The starting design was an antibody Fv that sat across the strands and loops of an OmpR/PhoB-type domain-containing protein from Enterobacterales, with both chains gathered around one acidic loop.

Target sequence: MKFSGVTVDLAARVIHRGEEEVHLTPIEFRLLAVLLNNAGKVLTQRQLLNQVWGPNAVEHSHYLRIYMGHLRQKLEQDPARPRHFITETGIGYRFML

Starting design: VH: QVQLQESGPGLVKPSETLSLTCTVSGFITYRDLLHWVRQAPGKGLEWLGVIRLGKPPSYNTPFTSRLTISVDTSKNQFSLKLSSVTAADTAVYYCARVDGKGNKHWGQGTLVTVSS VL: EIVLTQSPDFQSVTPKEKVTITCRASQSVDKFLHWYQQKPDQSPKLLIKHASRLASGIPSRFSGSGSGTDFTLTINSLEAEDAATYYCQQVYSDPRTFGQGTKLEIK

Modelled complex:
Amino acid sequence: MKFSGVTVDLAARVIHRGEEEVHLTPIEFRLLAVLLNNAGKVLTQRQLLNQVWGPNAVEHSHYLRIYMGHLRQKLEQDPARPRHFITETGIGYRFML
Amino acid sequence: QVQLQESGPGLVKPSETLSLTCTVSGFITYRDLLHWVRQAPGKGLEWLGVIRLGKPPSYNTPFTSRLTISVDTSKNQFSLKLSSVTAADTAVYYCARVDGKGNKHWGQGTLVTVSS
Amino acid sequence: EIVLTQSPDFQSVTPKEKVTITCRASQSVDKFLHWYQQKPDQSPKLLIKHASRLASGIPSRFSGSGSGTDFTLTINSLEAEDAATYYCQQVYSDPRTFGQGTKLEIK
Repeated sequence: MKFSGVTVDLAARVIHRGEEEVHLTPIEFRLLAVLLNNAGKVLTQRQLLNQVWGPNAVEHSHYLRIYMGHLRQKLEQDPARPRHFITETGIGYRFML
Repeated sequence: QVQLQESGPGLVKPSETLSLTCTVSGFITYRDLLHWVRQAPGKGLEWLGVIRLGKPPSYNTPFTSRLTISVDTSKNQFSLKLSSVTAADTAVYYCARVDGKGNKHWGQGTLVTVSS
Repeated sequence: EIVLTQSPDFQSVTPKEKVTITCRASQSVDKFLHWYQQKPDQSPKLLIKHASRLASGIPSRFSGSGSGTDFTLTINSLEAEDAATYYCQQVYSDPRTFGQGTKLEIK
């Protein structure tokens, strides 16, 4: 998967921006993988929390917001104006190429 | 200390295949980006392609039909084959490695002359 | 394919002067641009990665700036050893491409 100078190898768990590897924590990587595997689709907060933190974590929506911020900081050109990690207000998030 | 070393014939006949090998000190891992770059005498740098373990190589557009880049982890080597060469393929050929931390190391380069 | 155009092609410079070399990309490459130094009969050496980050072991007189399409390499106080050819390279997308080079000589 490639977008805006970022290359993601989900199988090897290797992410590059240009020629430099970007380190993601295990939770950041799981969140990225869920988003990339559903590229173009809106995923609800409940879906994302369940798939990343498990079924007992669906009430921890503030964690999702924090980790989406981490992905934007690490992978977006301008984290304040994301092009790829999109908030769908009132619903959840979407990854766009 | 030398981390990459190109090897292969310095003279290749037109229409034949240019074949080079880059030996890497240490181990080639799935985190490494392995490049080939060339430079014709008196000219600029030209990127040929890149490979990672377990992924298909990416080639520069003019070379997609003639170029093969491959890795042999058992020998800590990666290789270049360029078929149907002409005098325009005469150049110094460099291998390069980018590790997971973004450090870029180059071989010393090897001149390949295409001449009858 | 992203074309990189360097300016100037050649520059003759007095030691201790400030030198500026530019690289213009045909489309945005974000910050994913490298600068290399190549001395005669040597392999290229990475100077600046991702527009502005100094590579390991490179003197602080070298700096880089820019993003998008316009990039600058600056040598703030030229030393005799800085006589070389300088290349920019975009690492935003494949095929990765180099600028045509800028040759820097000492007066």

Binder residues carry H: for the heavy chain or L: for the light, numbered sequentially along each, and target residues have no prefix. The structures and binding effects were all computed, not measured, and may be mistaken.

At the centre lay the target's E19, held by hydrogen bonds from H:H35 and L:H34 and salt bridges from H:K104 and L:R96, with H:L33, H:V98 and L:V91 packed around it. Its neighbours E20 and E21 paired with L:R53 and H:R31. Farther out, H:R52 and H:K55 met D9 on a strand, while light-chain aromatics covered the loop at S4 and G5. Each candidate was made from the best design so far, called the parent.

The first swap was H:L33Y, in CDR-H1, where leucine rested against H16 and E19. With this change, the binder was predicted to hold the target less strongly. Tyrosine kept both contacts, but the salt bridges from H:R52 to D9 and H:K104 to E19 disappeared, suggesting that the larger ring disturbed its neighbours.

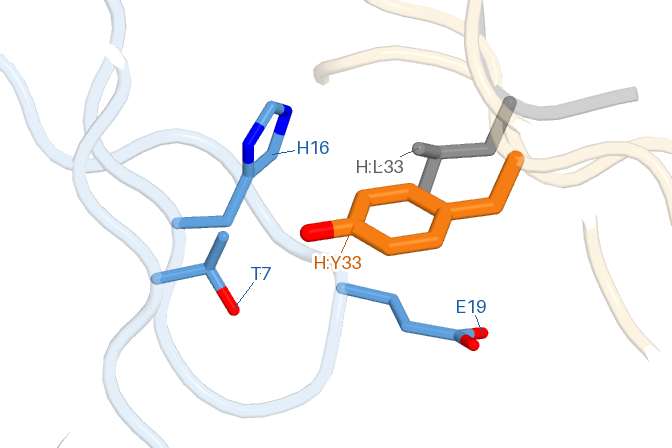
H:L33Y beside T7, H16 and E19, with the old side chain gray, the new one orange and target residues blue. In every panel, a dashed line is a polar contact in that particular model; the text counts only contacts that most of the models share.

The next candidate combined L:F32Y and L:V91F. The CDR-L1 phenylalanine lay against G5, R17 and G18, and the CDR-L3 valine against G18 and E19. Predicted binding was severely impaired. No reliable pose emerged, so there were no contacts to interpret, though added bulk so close to the central loop may have crowded it.

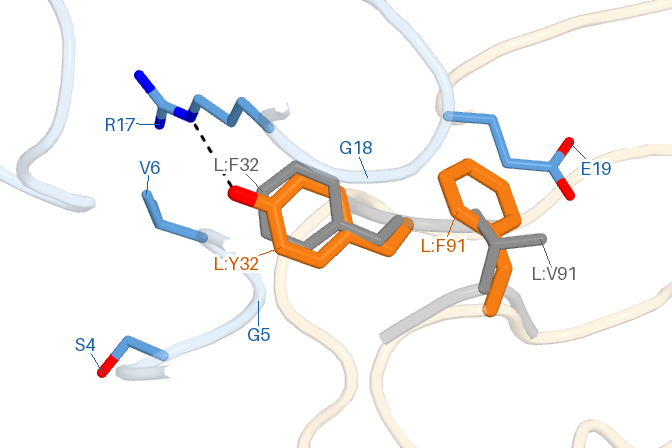
L:F32Y and L:V91F with S4, G5, V6, R17, G18 and E19.

L:F32Y was then paired with L:Y92K, which replaced a CDR-L3 ring lying over S4 and G5. Adding these swaps was expected to weaken binding. L:Y32 kept the old packing and hydrogen-bonded to R17, but L:K92 reached only S4, and L:H50 lost its hydrogen bond to the E19 backbone. Lysine may have covered the glycine less well than a flat ring, although neither swap was tested alone.

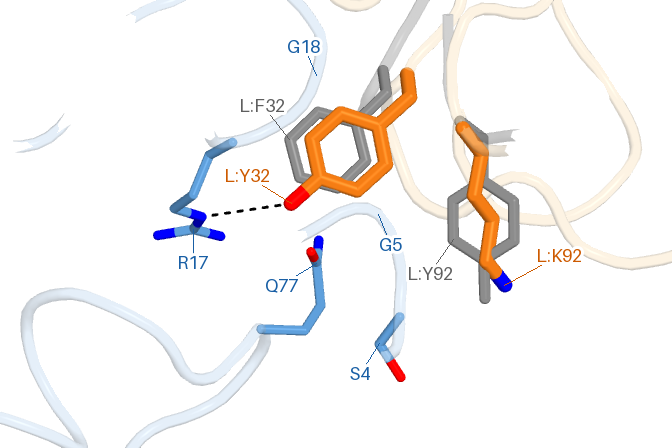
L:F32Y and L:Y92K near S4, G5, R17, G18 and Q77.

L:F32Q and L:V91K put polar side chains at the two hydrophobic positions flanking G18. When they entered the parent, modelled binding declined sharply. The complex could not be placed with confidence. Lysine might seem a natural partner for E19, but burying a charge at an already well-supplied site could be costly. Both candidates that replaced L:V91 fared badly, though both also changed L:F32.

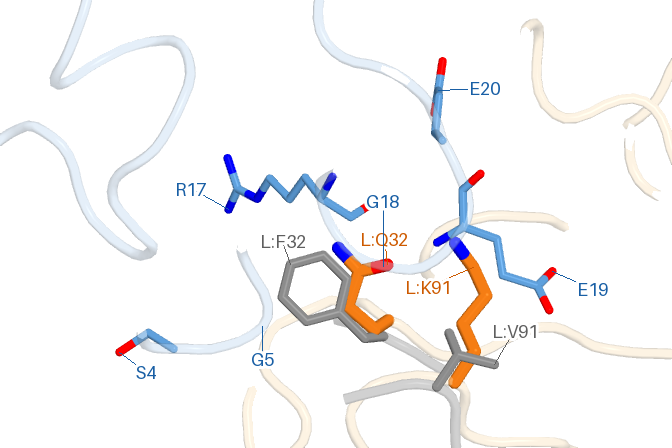
L:F32Q and L:V91K with S4, G5 and the stretch from R17 to E20.

L:D94G removed the CDR-L3 aspartate that paired with K2. This variant probably bound about as strongly, by prediction, and the parent stayed. Glycine made no lasting contact, and L:R96 also lost its salt bridge to E19. The K2 pair apparently contributed little, as is common when water competes for both charges.

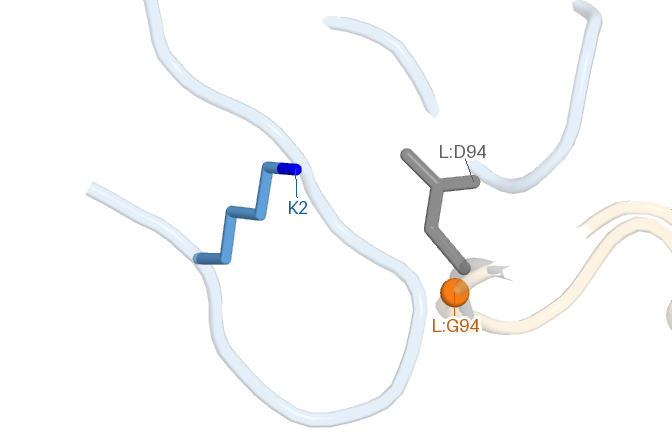
L:D94G beside the target's K2.

H:R31H and L:R53G replaced the arginines bridging to E21 from CDR-H1 and to E20 from CDR-L2. Put simply, the binder was predicted to stick much as before, and neither swap was kept. Histidine packed against E21 and hydrogen-bonded to it, plausibly standing in for arginine, while glycine let go of E20.

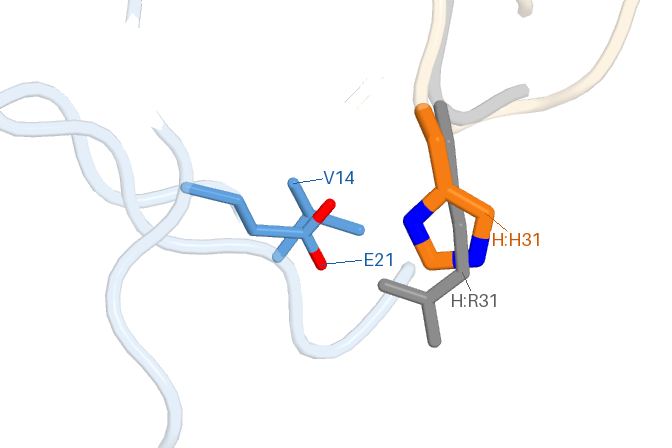
H:R31H with V14 and E21.

H:R31E reversed the charge of that same partner of E21. Edited this way, the binder was expected to bind far less strongly. There was no trustworthy pose, but repulsion from the acidic loop was the likely cause, consistent with both arginine and histidine having been tolerated here.

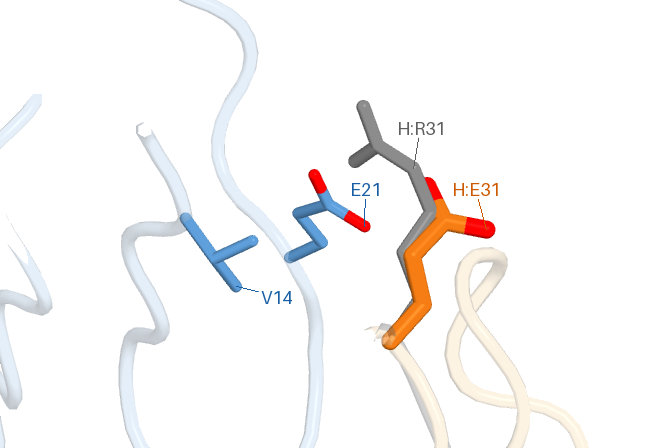
H:R31E laid onto the parent's pose, near V14 and E21.

H:G100I added a branched side chain in CDR-H3, where glycine only grazed E21. In terms of computed binding, the variant was essentially unchanged, so glycine stayed. Isoleucine packed against E21 and made a backbone-to-backbone hydrogen bond with it. The contacts did not explain why this brought no gain.

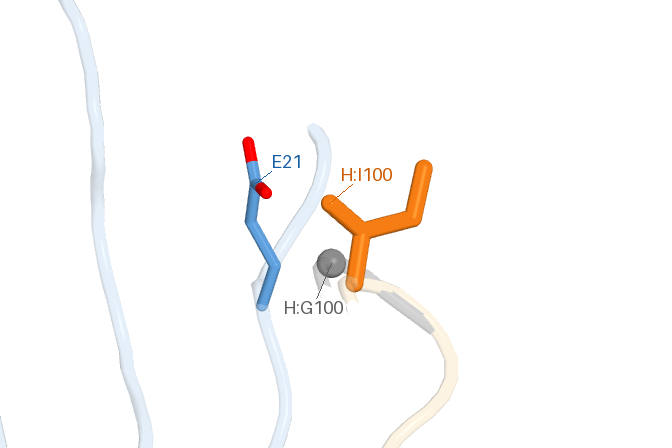
H:G100I next to E21.

H:Y30V shortened a CDR-H1 residue that leaned on A12 and V14. Adding it was predicted to tighten binding, and this candidate became the parent. Valine kept A12, while neighbouring H:R31 now packed against V14 and E21. Removing the ring may have let that arginine settle closer, outweighing the loss of H:L33's contact with H16 and H:R52's hold on D9.

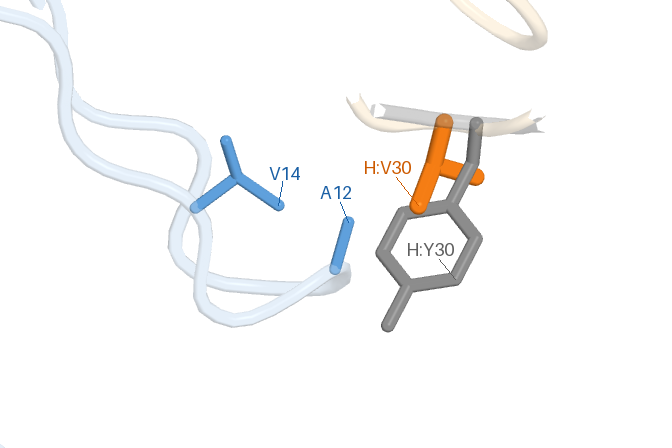
H:Y30V beside A12 and V14.

In the new parent, H:R52 of CDR-H2 rested against T7. When H:R52Q was introduced, predicted binding declined. Glutamine only brushed V14 and H16, and L:R96 lost its packing against E19. The shorter polar side chain seemed to give up T7 without finding a useful substitute.

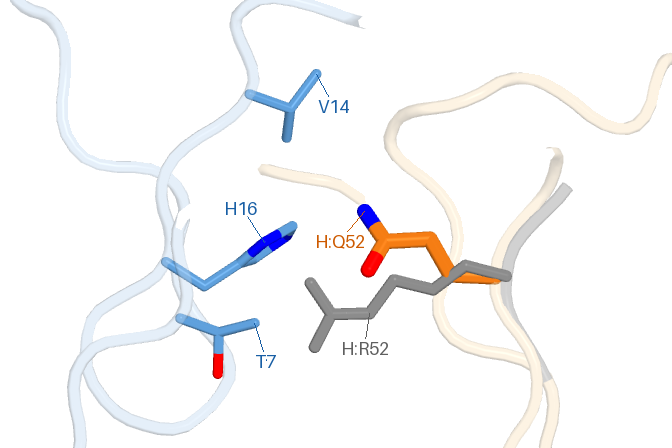
H:R52Q with T7, V14 and H16.

L:R53K exchanged one positive partner of E20 for another. The variant was predicted to bind about as strongly and was not carried forward. Lysine preserved the salt bridge. Together with the earlier glycine, this suggested an undemanding position.

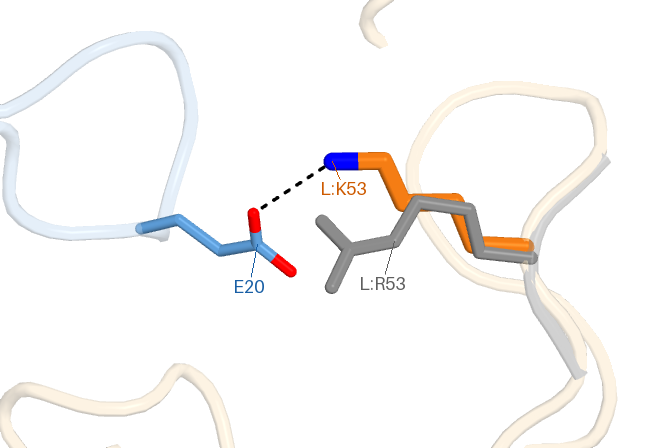
L:R53K opposite E20.

L:F32L put leucine in place of the ring lying against G5, R17 and G18. Quite simply, the modelled binder stuck more tightly, and the swap joined H:Y30V in the parent. Leucine touched the same residues, while H:L33 regained H16 and L:R96 lost its packing on E19. A smaller hydrophobic side chain may have fitted this glycine-rich patch better, though the contacts alone did not settle it.

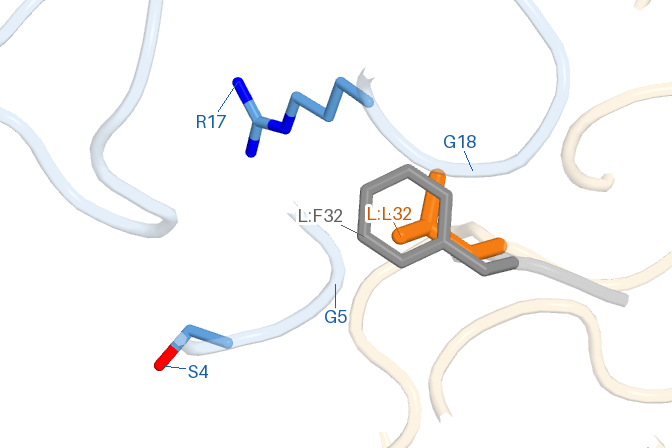
L:F32L against S4, G5, R17 and G18.

H:R52L and L:K31D came together. The arginine by now only skimmed T7, and the CDR-L1 lysine had no stable target contact. With both swaps, the binder was expected to bind more strongly, and both were kept. H:L52 only grazed H16, but L:D31 formed a salt bridge with R17, while L:D30 switched its own from R17 to R83. L:V91 gained packing on G18, and CDR-H1 lost contacts with A12 and V14. Better charge matching with the target's arginines was a plausible reason, but neither swap was isolated.

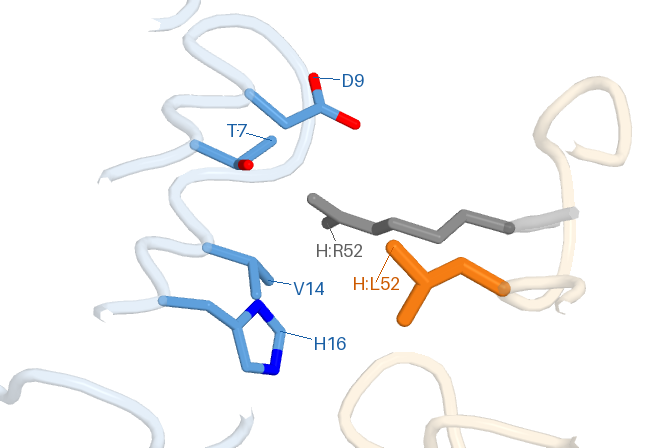
H:R52L among T7, D9, V14 and H16.

H:V30I and H:L33Y enlarged a valine just touching V14 and the leucine packed against H16 and E19. Binding-wise, the prediction was about level, and the parent stood. H:I30 and H:R31 both packed against V14, and tyrosine kept leucine's contacts, but L:H34 lost its hydrogen bond to E19 and L:V91 left G18. Gains at the edge may have offset disturbance at the centre, where this tyrosine had also cost a contact earlier.

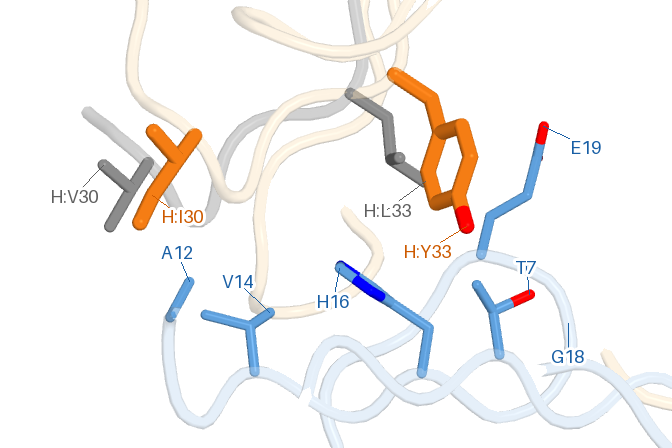
H:V30I and H:L33Y with T7, A12, V14, H16, G18 and E19.

L:P95E replaced a CDR-L3 proline that had no persistent contact with the target. Adding it made no real difference to computed binding, and it was set aside. Glutamate found no partner either. Elsewhere, new packing against V14 and K2 perhaps balanced the loss of H:L33's contact with H16 and L:H34's bond to E19.

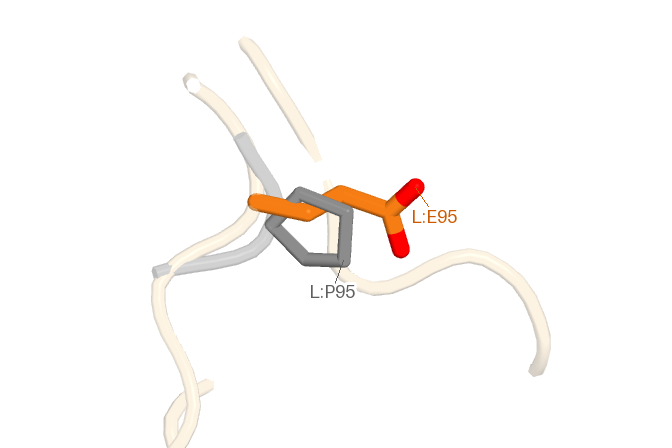
L:P95E, with no target residue near enough to draw.

H:L53V trimmed a CDR-H2 leucine that likewise made no lasting contact. When it entered the parent, predicted binding held steady, and leucine was retained. Valine also stayed clear of the target, which probably explained the indifference.

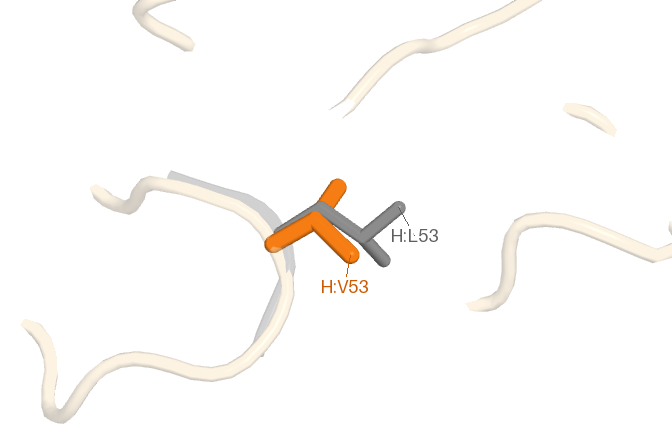
H:L53V, with no target residue within drawing distance.

The best design therefore carried H:Y30V, H:R52L, L:K31D and L:F32L. It was predicted to bind far better than the start, with moderate confidence in the modelled interface.

Final design: VH: QVQLQESGPGLVKPSETLSLTCTVSGFITVRDLLHWVRQAPGKGLEWLGVILLGKPPSYNTPFTSRLTISVDTSKNQFSLKLSSVTAADTAVYYCARVDGKGNKHWGQGTLVTVSS VL: EIVLTQSPDFQSVTPKEKVTITCRASQSVDDLLHWYQQKPDQSPKLLIKHASRLASGIPSRFSGSGSGTDFTLTINSLEAEDAATYYCQQVYSDPRTFGQGTKLEIK

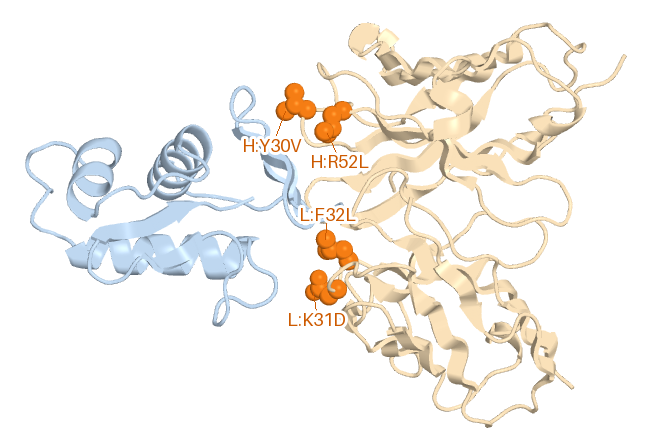
The whole final complex, with the target pale blue, the binder pale orange and side chains changed from the start as orange spheres.

For this target, the predictions favoured a binder that enclosed E19, with hydrogen bonds from H:H35 and L:H34, positive charge from H:K104 and L:R96, and compact hydrophobic packing from H:L33, H:V98 and L:V91. Around that core, they favoured arginine, or possibly histidine, at H:31 opposite E21, a small branched residue at H:30, and leucine at L:32 over G5 and G18. The best design also kept H:K55 against D9 and L:Y92 against S4, and offered aspartates at L:30 and L:31 to R83 and R17, although L:D31 was only ever tested alongside H:L52. The salt bridges from L:53 and L:94 appeared dispensable. The predictions argued against an acid at H:31, glutamine at H:52 and tyrosine alone at H:33 and, less certainly because the swaps came in pairs, against bulk or charge at L:91, polar groups at L:32 and lysine at L:92.